Designing a minibinder against a Streptomyces ANTAR domain protein

The target is an ANTAR domain-containing protein from Streptomyces, possibly just one domain of it.

Target sequence: MASPTAEELLASVSGLTPERAQQVADDIDECRRLLATGADMDAVQQHLKDQGVGMIQAILITTRLLGDHPSRLRAAREAVEGSPARNATPPE

The site is mostly helical, with hydrophobic side chains bordered by arginines. The binder has 80 residues.

Starting binder: SIKKKILKILERLAELAGSAVGKRGYEIVKKKLESIMDEKFLKEIESRAEKTLKKAEKGELSQEELREKVLEIMFLIESH

Structure prediction before any mutation:
Amino acid sequence: MASPTAEELLASVSGLTPERAQQVADDIDECRRLLATGADMDAVQQHLKDQGVGMIQAILITTRLLGDHPSRLRAAREAVEGSPARNATPPE
Amino acid sequence: SIKKKILKILERLAELAGSAVGKRGYEIVKKKLESIMDEKFLKEIESRAEKTLKKAEKGELSQEELREKVLEIMFLIESH
Repeated sequence: MASPTAEELLASVSGLTPERAQQVADDIDECRRLLATGADMDAVQQHLKDQGVGMIQAILITTRLLGDHPSRLRAAREAVEGSPARNATPPE
Repeated sequence: SIKKKILKILERLAELAGSAVGKRGYEIVKKKLESIMDEKFLKEIESRAEKTLKKAEKGELSQEELREKVLEIMFLIESH
């Protein structure tokens, strides 16, 4: 049985498989947990980068973290594409 | 080719409502799309893109709704 977040994704993103929806839902839930511990958005983007999450998928995840706002997609795009994680040389 | 048609539709959607992703995100999607060999998937993506374009041209979607649907299409491509 899919989680509530996965059920929302299946309802909102047509063509998403249950397995993909659960994977994305798990990523969203982990990012919410990170934020709850006091991490900032740059730390969230670093986490997603470290997990191998692609840039487009990271934007989608971030729109779900920002809530229901008319500008959430633009804010999510700016947060992901401008993050140190997506613009930095990997640490040694 | 079906891949070129998909990219043209995505570009037209960006002209109508503004880009859902920046140039870097667009290049990621283009590169991934060129590697996909799954013809059934490509036809499904083409169909979704065409339906979205037709709704946009009829004024049935707000700009934010349009950008979100384009992001969903790009996400499906990237995650394939």

Every structure and effect described here comes from computational prediction, not measurement. Each trial mutates the template, the best binder so far.

1. Q: Can A20V+E72H be regarded as beneficial for engaging the target? A: Yes, it is predicted to be beneficial, and it becomes the template. Binder loop residue 20 goes from grazing target L73 and R77 to packing against L73. On binder helix 4, H72 keeps glutamate's contact with target V13 and adds a hydrogen bond to the target's S12 backbone. Either mutation, or both, could explain the gain.

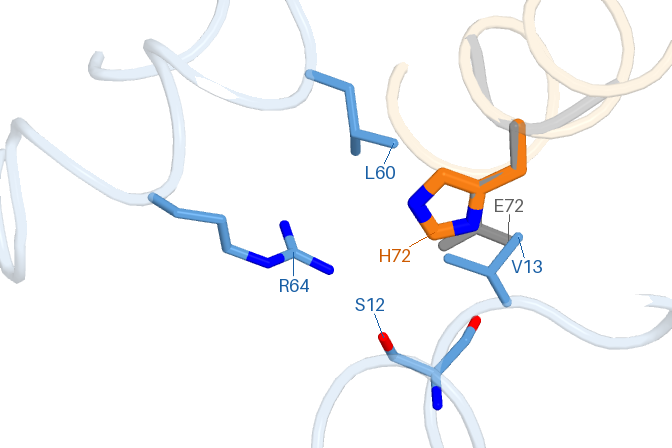
E72H beside target S12, V13, L60 and R64, with the old side chain gray, the new one orange and target residues blue. These views use one predicted model apiece and draw its polar contacts as dashes; the text goes by what most predictions agree on, which may be fewer bonds.

2. Q: May I ask whether R67F is bad news for binding? A: Yes, the prediction is bad news. Phenylalanine on binder helix 4 removes a positive charge near target R74 and settles against target L73, but binder V20 and L71 lose contact with that leucine. The ring may displace more useful packing.

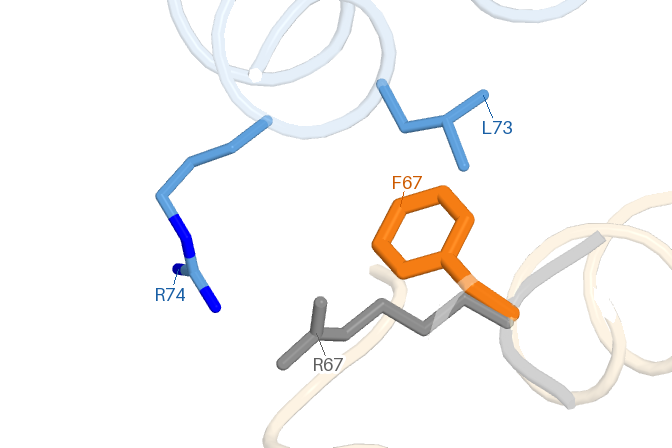
R67F beside target L73 and R74.

3. Q: Does F75Y favour binding or disfavour it? A: It disfavours predicted binding. Binder F75, on helix 4, nestles among target V13, L16, V24, Q57 and L60, whereas tyrosine loses V13 and V24. The added hydroxyl probably fits poorly in this largely hydrophobic pocket.

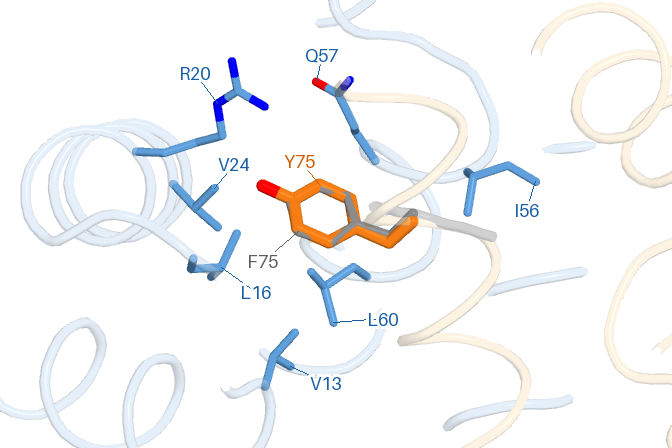
F75Y among target V13, L16, V24, Q57 and L60.

4. Q: Would the E44K variant outcompete the template for the target? A: Plausibly not; they look evenly matched in the prediction. Neither side chain at this helix 3 position keeps in touch with the target, which may be why reversing the charge matters little.

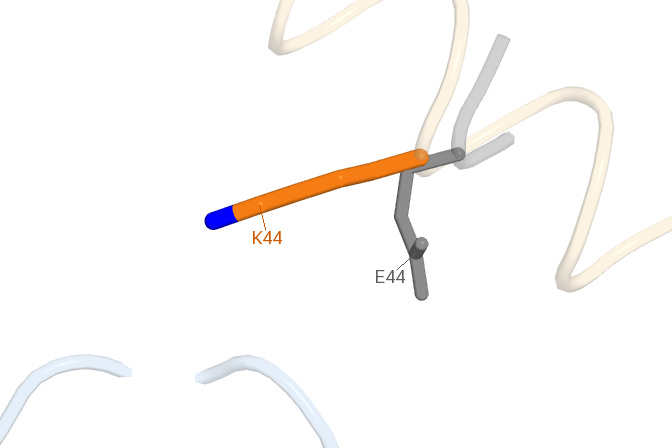
E44K, with no target residue close enough to draw.

5. Q: Can A56G+S79N be considered beneficial for binding? A: No, it is computed to be inconsequential. Binder position 56, on helix 3, has no lasting target contact either way. At the end of helix 4, binder S79 hydrogen-bonds to target R20, while asparagine rests against that arginine and bonds to target Q57 instead. The exchange may roughly balance here, and the template stays.

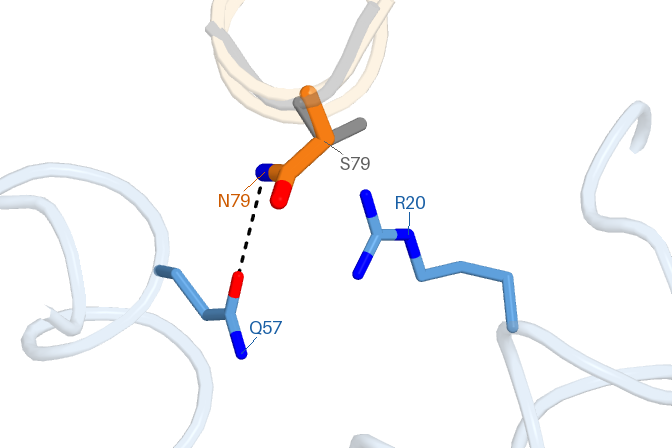
S79N beside target R20 and Q57.

6. Q: Is R67Q bad news for binding? A: No, the predicted news is neither good nor bad. Glutamine removes the like charge near target R74 and only brushes target L73. Since neither glutamine nor phenylalanine helps, that repulsion seems to cost little.

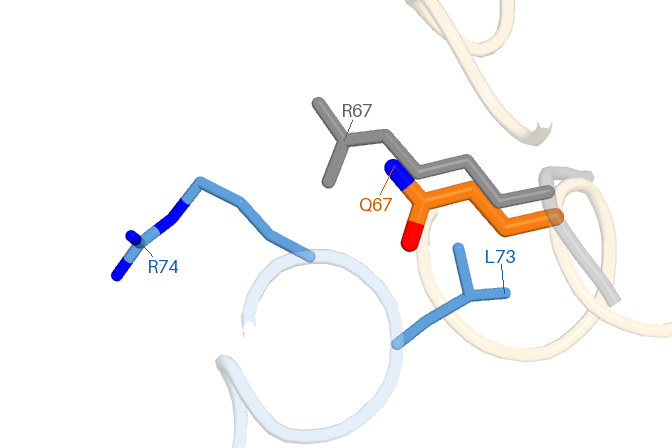
R67Q beside target L73 and R74.

7. Q: Does R48E+F75N favour binding or disfavour it? A: It strongly disfavours modelled binding. On binder helix 3, position 48 gives up its hydrogen bonds to target S14 and touches target V13 instead. Binder N75 still meets target Q57 and L60 but loses V13, L16 and V24. A small polar group probably underfills the pocket, although the two mutations cannot be separated here.

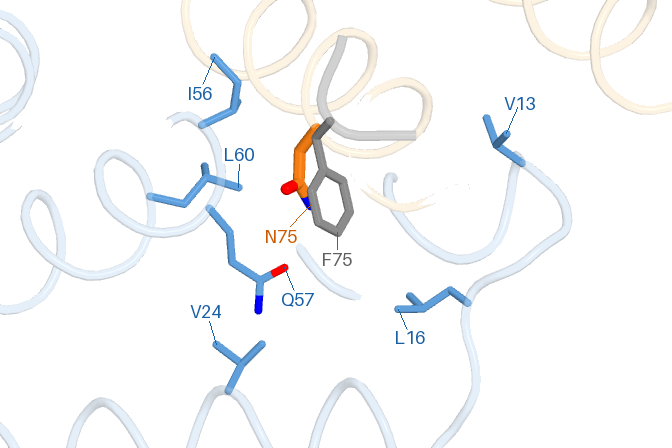
F75N among target V13, L16, V24, Q57 and L60.

8. Q: Would the R48I variant outcompete the template? A: Yes, it is predicted to, and it becomes the template, retaining A20V+E72H. Isoleucine loses arginine's hydrogen bonds to target S14 but still lies against it, and binder L76 gains contact with target G15. A compact, uncharged side chain may let this target loop sit more comfortably against the binder, outweighing exposed hydrogen bonds that water can replace.

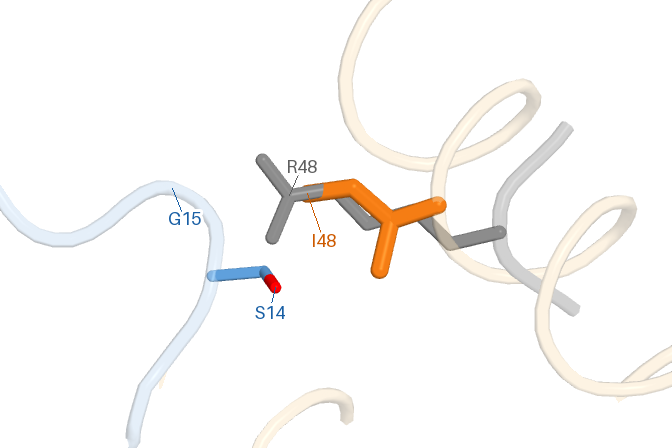
R48I beside target S14 and G15.

9. Q: Can E46K be regarded as beneficial for engagement? A: No, its predicted effect is inconsequential. Neither glutamate nor lysine at this helix 3 position makes a persistent target contact, so the charge apparently has little to act on.

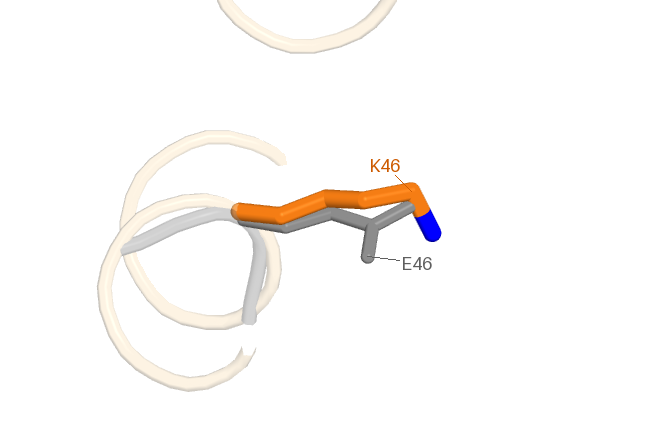
E46K, with no target residue near enough to show.

10. Q: May I ask whether E68D+E78L is bad news for binding? A: Yes, the prediction is very bad news. The binder can no longer be placed reliably, so only the old helix 4 contacts offer clues. Binder E68 forms a salt bridge with target R72, which the shorter aspartate might struggle to reach. Binder E78 hydrogen-bonds to the backbone of target M55, I56 and Q57, apparently capping the start of a helix, as a leucine side chain cannot. Either loss could be responsible.

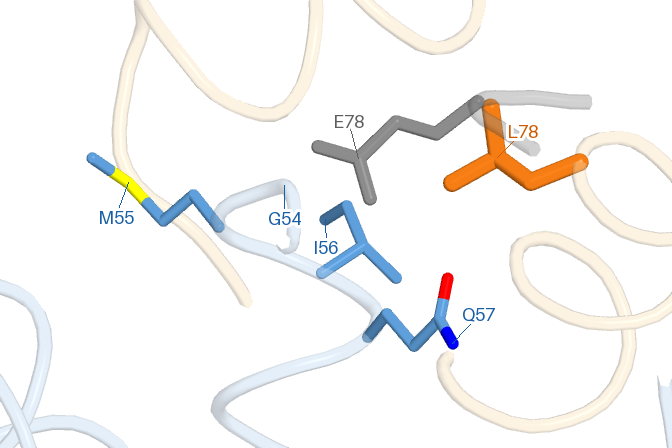
E78L beside target G54, M55, I56 and Q57.

11. Q: Would E44K+L71F outcompete the template for the target? A: Plausibly not; the prediction has them level. Binder K44 hydrogen-bonds to the backbone of target G15, which glutamate only skims. On helix 4, binder F71 keeps leucine's contacts with target I59, L60 and L73 and adds I56. Losses elsewhere, including binder I48's contact with target S14, may cancel these gains.

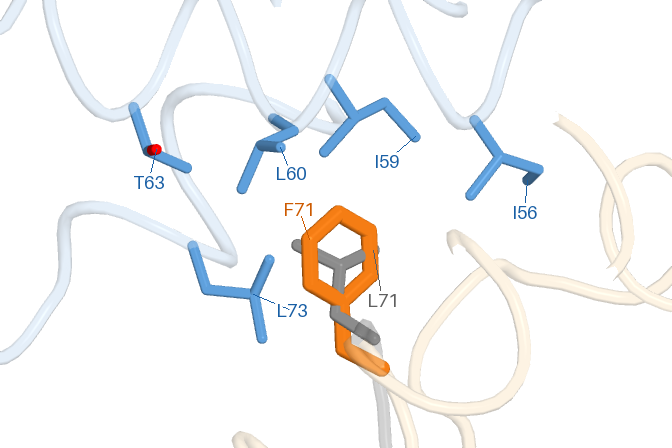
L71F among target I56, I59, L60 and L73.

12. Q: Would the S19P variant beat the template to the target? A: Probably not; their computed binding is about equal. Binder loop residue S19 hydrogen-bonds to target R77, while proline scarcely reaches it. That bond appears dispensable.

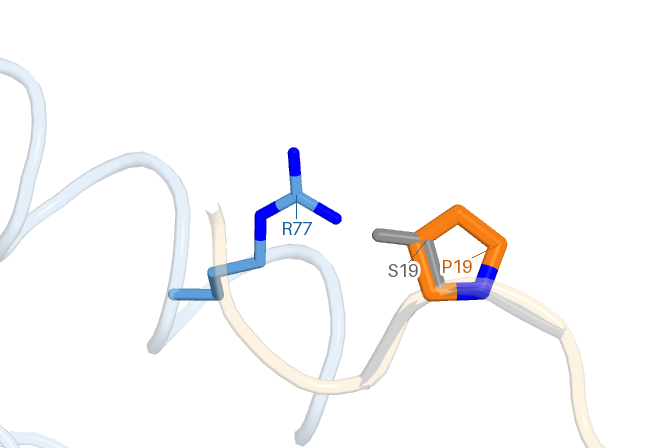
S19P beside target R77.

13. Q: Can L71F+S79N be regarded as beneficial? A: No, it is predicted to be detrimental. Binder F71 again adds target I56. Binder N79 keeps a backbone hydrogen bond to target R20, but trades serine's other contacts there for target Q57. A looser hold on the arginine may be the cost, though each mutation has appeared in a neutral pair and neither is tested alone.

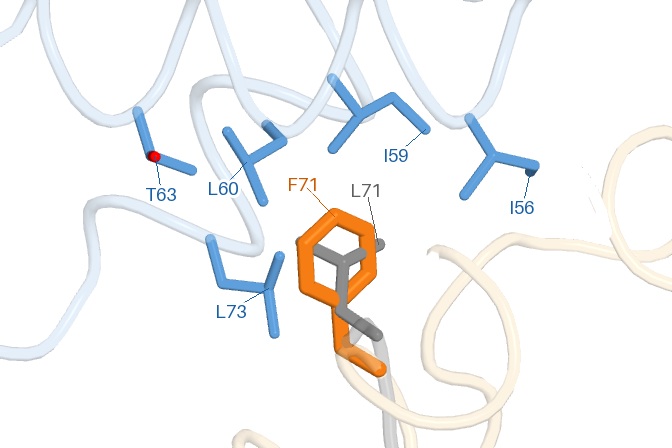
L71F beside target I56, I59, L60, T63 and L73.

14. Q: Is R67Q+S79N bad news for binding? A: Yes, as modelled, it is. Binder position 67 only grazes target L73 before and after, while binder N79 leaves target R20 for Q57. Hydrogen bonds from binder S19 and G22 also disappear. Suspicion falls on S79N, since R67Q alone is neutral in trial 6, but that comparison uses an earlier template.

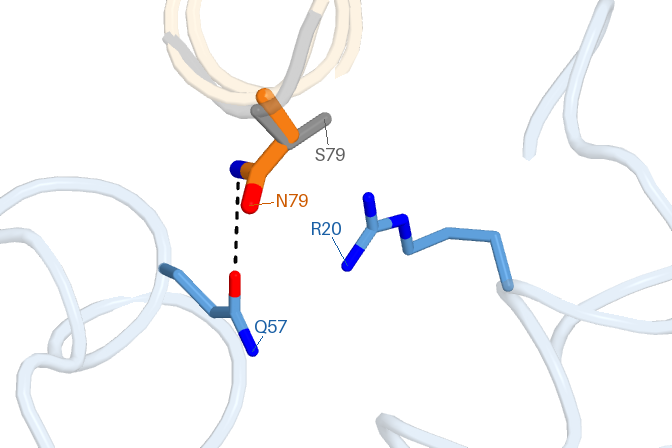
S79N with target R20 and Q57.

15. Q: Does K5E+L71F favour binding or disfavour it? A: Neither, the prediction suggests. Binder position 5, on helix 1, stays out of the interface. Binder F71 once more gains target I56, while binder G22 and I48 lose their contacts with target E81 and S14 respectively. The larger ring seems to be accommodated without a net benefit.

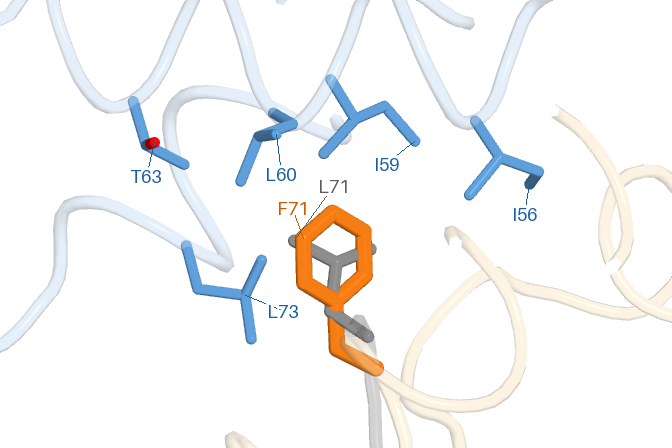
L71F with target I56, I59, L60 and L73.

16. Q: Would V21Q+F75Y outcompete the template? A: No, it is expected to lose by a wide margin. Binder loop residue V21 rests on target I56, but glutamine finds no stable partner, and binder V29 loses that isoleucine too. Binder Y75 keeps most pocket contacts but drops target R20. The setback is larger than for F75Y alone, suggesting that V21Q adds harm, although the templates differ.

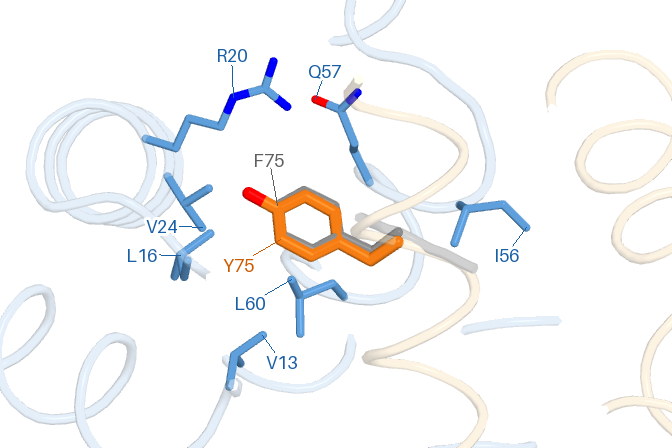
F75Y among target L16, R20, V24, Q57 and L60.

17. Q: Can V70T be considered beneficial for engagement? A: No, it is inconsequential in the prediction. Although it lies on binder helix 4, neither valine nor the similarly shaped threonine steadily touches the target, which probably explains the tolerance.

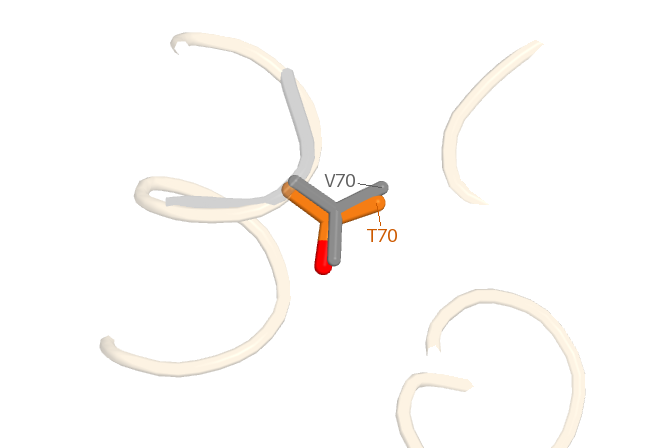
V70T, with no target residue close enough to appear.

18. Q: May I ask whether S79R is bad news for binding? A: Yes, predicted binding suffers. Arginine gains a hydrogen bond to target Q23, but replaces serine's bonds to target R20 with a close approach of positive charges. Binder L76 also comes away from target G15 and L16. Repulsion and bulk are both plausible causes.

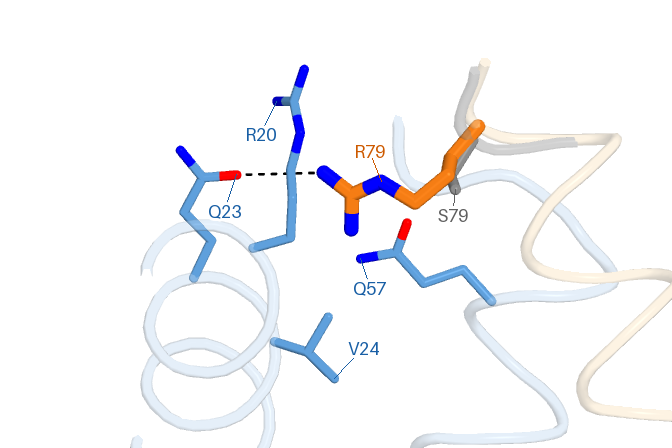
S79R beside target R20, Q23, V24 and Q57.

19. Q: Does G22N+E78N favour binding or disfavour it? A: It greatly disfavours predicted binding, leaving no dependable arrangement of the complex. In the template, the backbone of binder loop residue G22 hydrogen-bonds to target E81, and a side chain might disturb that approach. At binder position 78, asparagine lacks glutamate's reach and charge for the backbone of target M55, I56 and Q57. Both pairs that replace E78 fare very poorly, implicating it without isolating it.

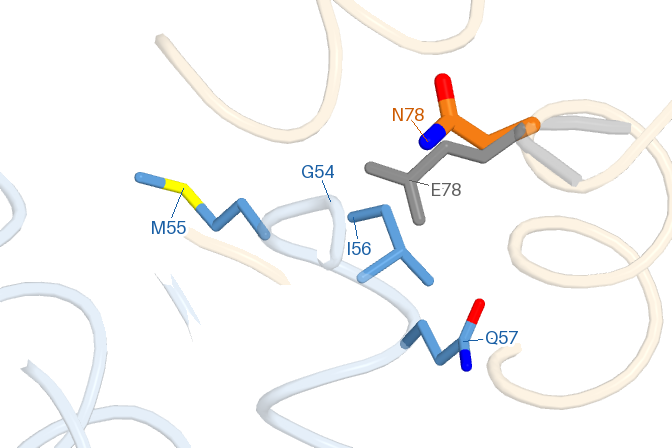
E78N laid onto the template's pose, beside target G54, M55, I56 and Q57.

The best design overall is the template from trial 8, carrying A20V+R48I+E72H. Its predicted binding is far better than that of the starting binder, and its interface is modelled with confidence.

Final binder: SIKKKILKILERLAELAGSVVGKRGYEIVKKKLESIMDEKFLKEIESIAEKTLKKAEKGELSQEELREKVLHIMFLIESH

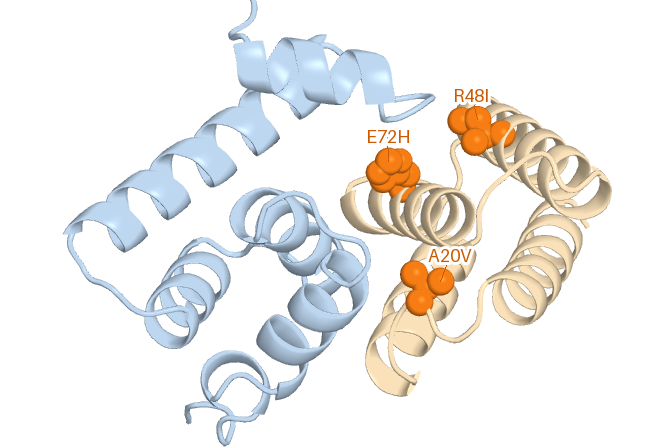
The final complex, with the target pale blue, the binder pale orange and side chains that differ from the start as orange spheres.

The predictions favour an interface carried by binder helix 4. Binder F75 fills the pocket around target L16, V24 and L60, and binder E78 meets the backbone of target M55, I56 and Q57. Binder position 71 suits a hydrophobic residue against target I59, L60 and L73, with leucine sufficient. A small serine at binder position 79 suits target R20, and binder E68 pairs with target R72.

Around that core, the predictions favour isoleucine at binder position 48 and the combination of binder V20 and H72, while binder V21, I28 and V29 provide hydrophobic cover for target M55 and I56. They argue against polar replacements for binder F75, an aromatic ring at binder position 67 and arginine at 79. On the evidence of paired mutations only, they also discourage replacing binder E78 or V21, or putting asparagine at 79. Charge reversals away from the interface bring no predicted gain.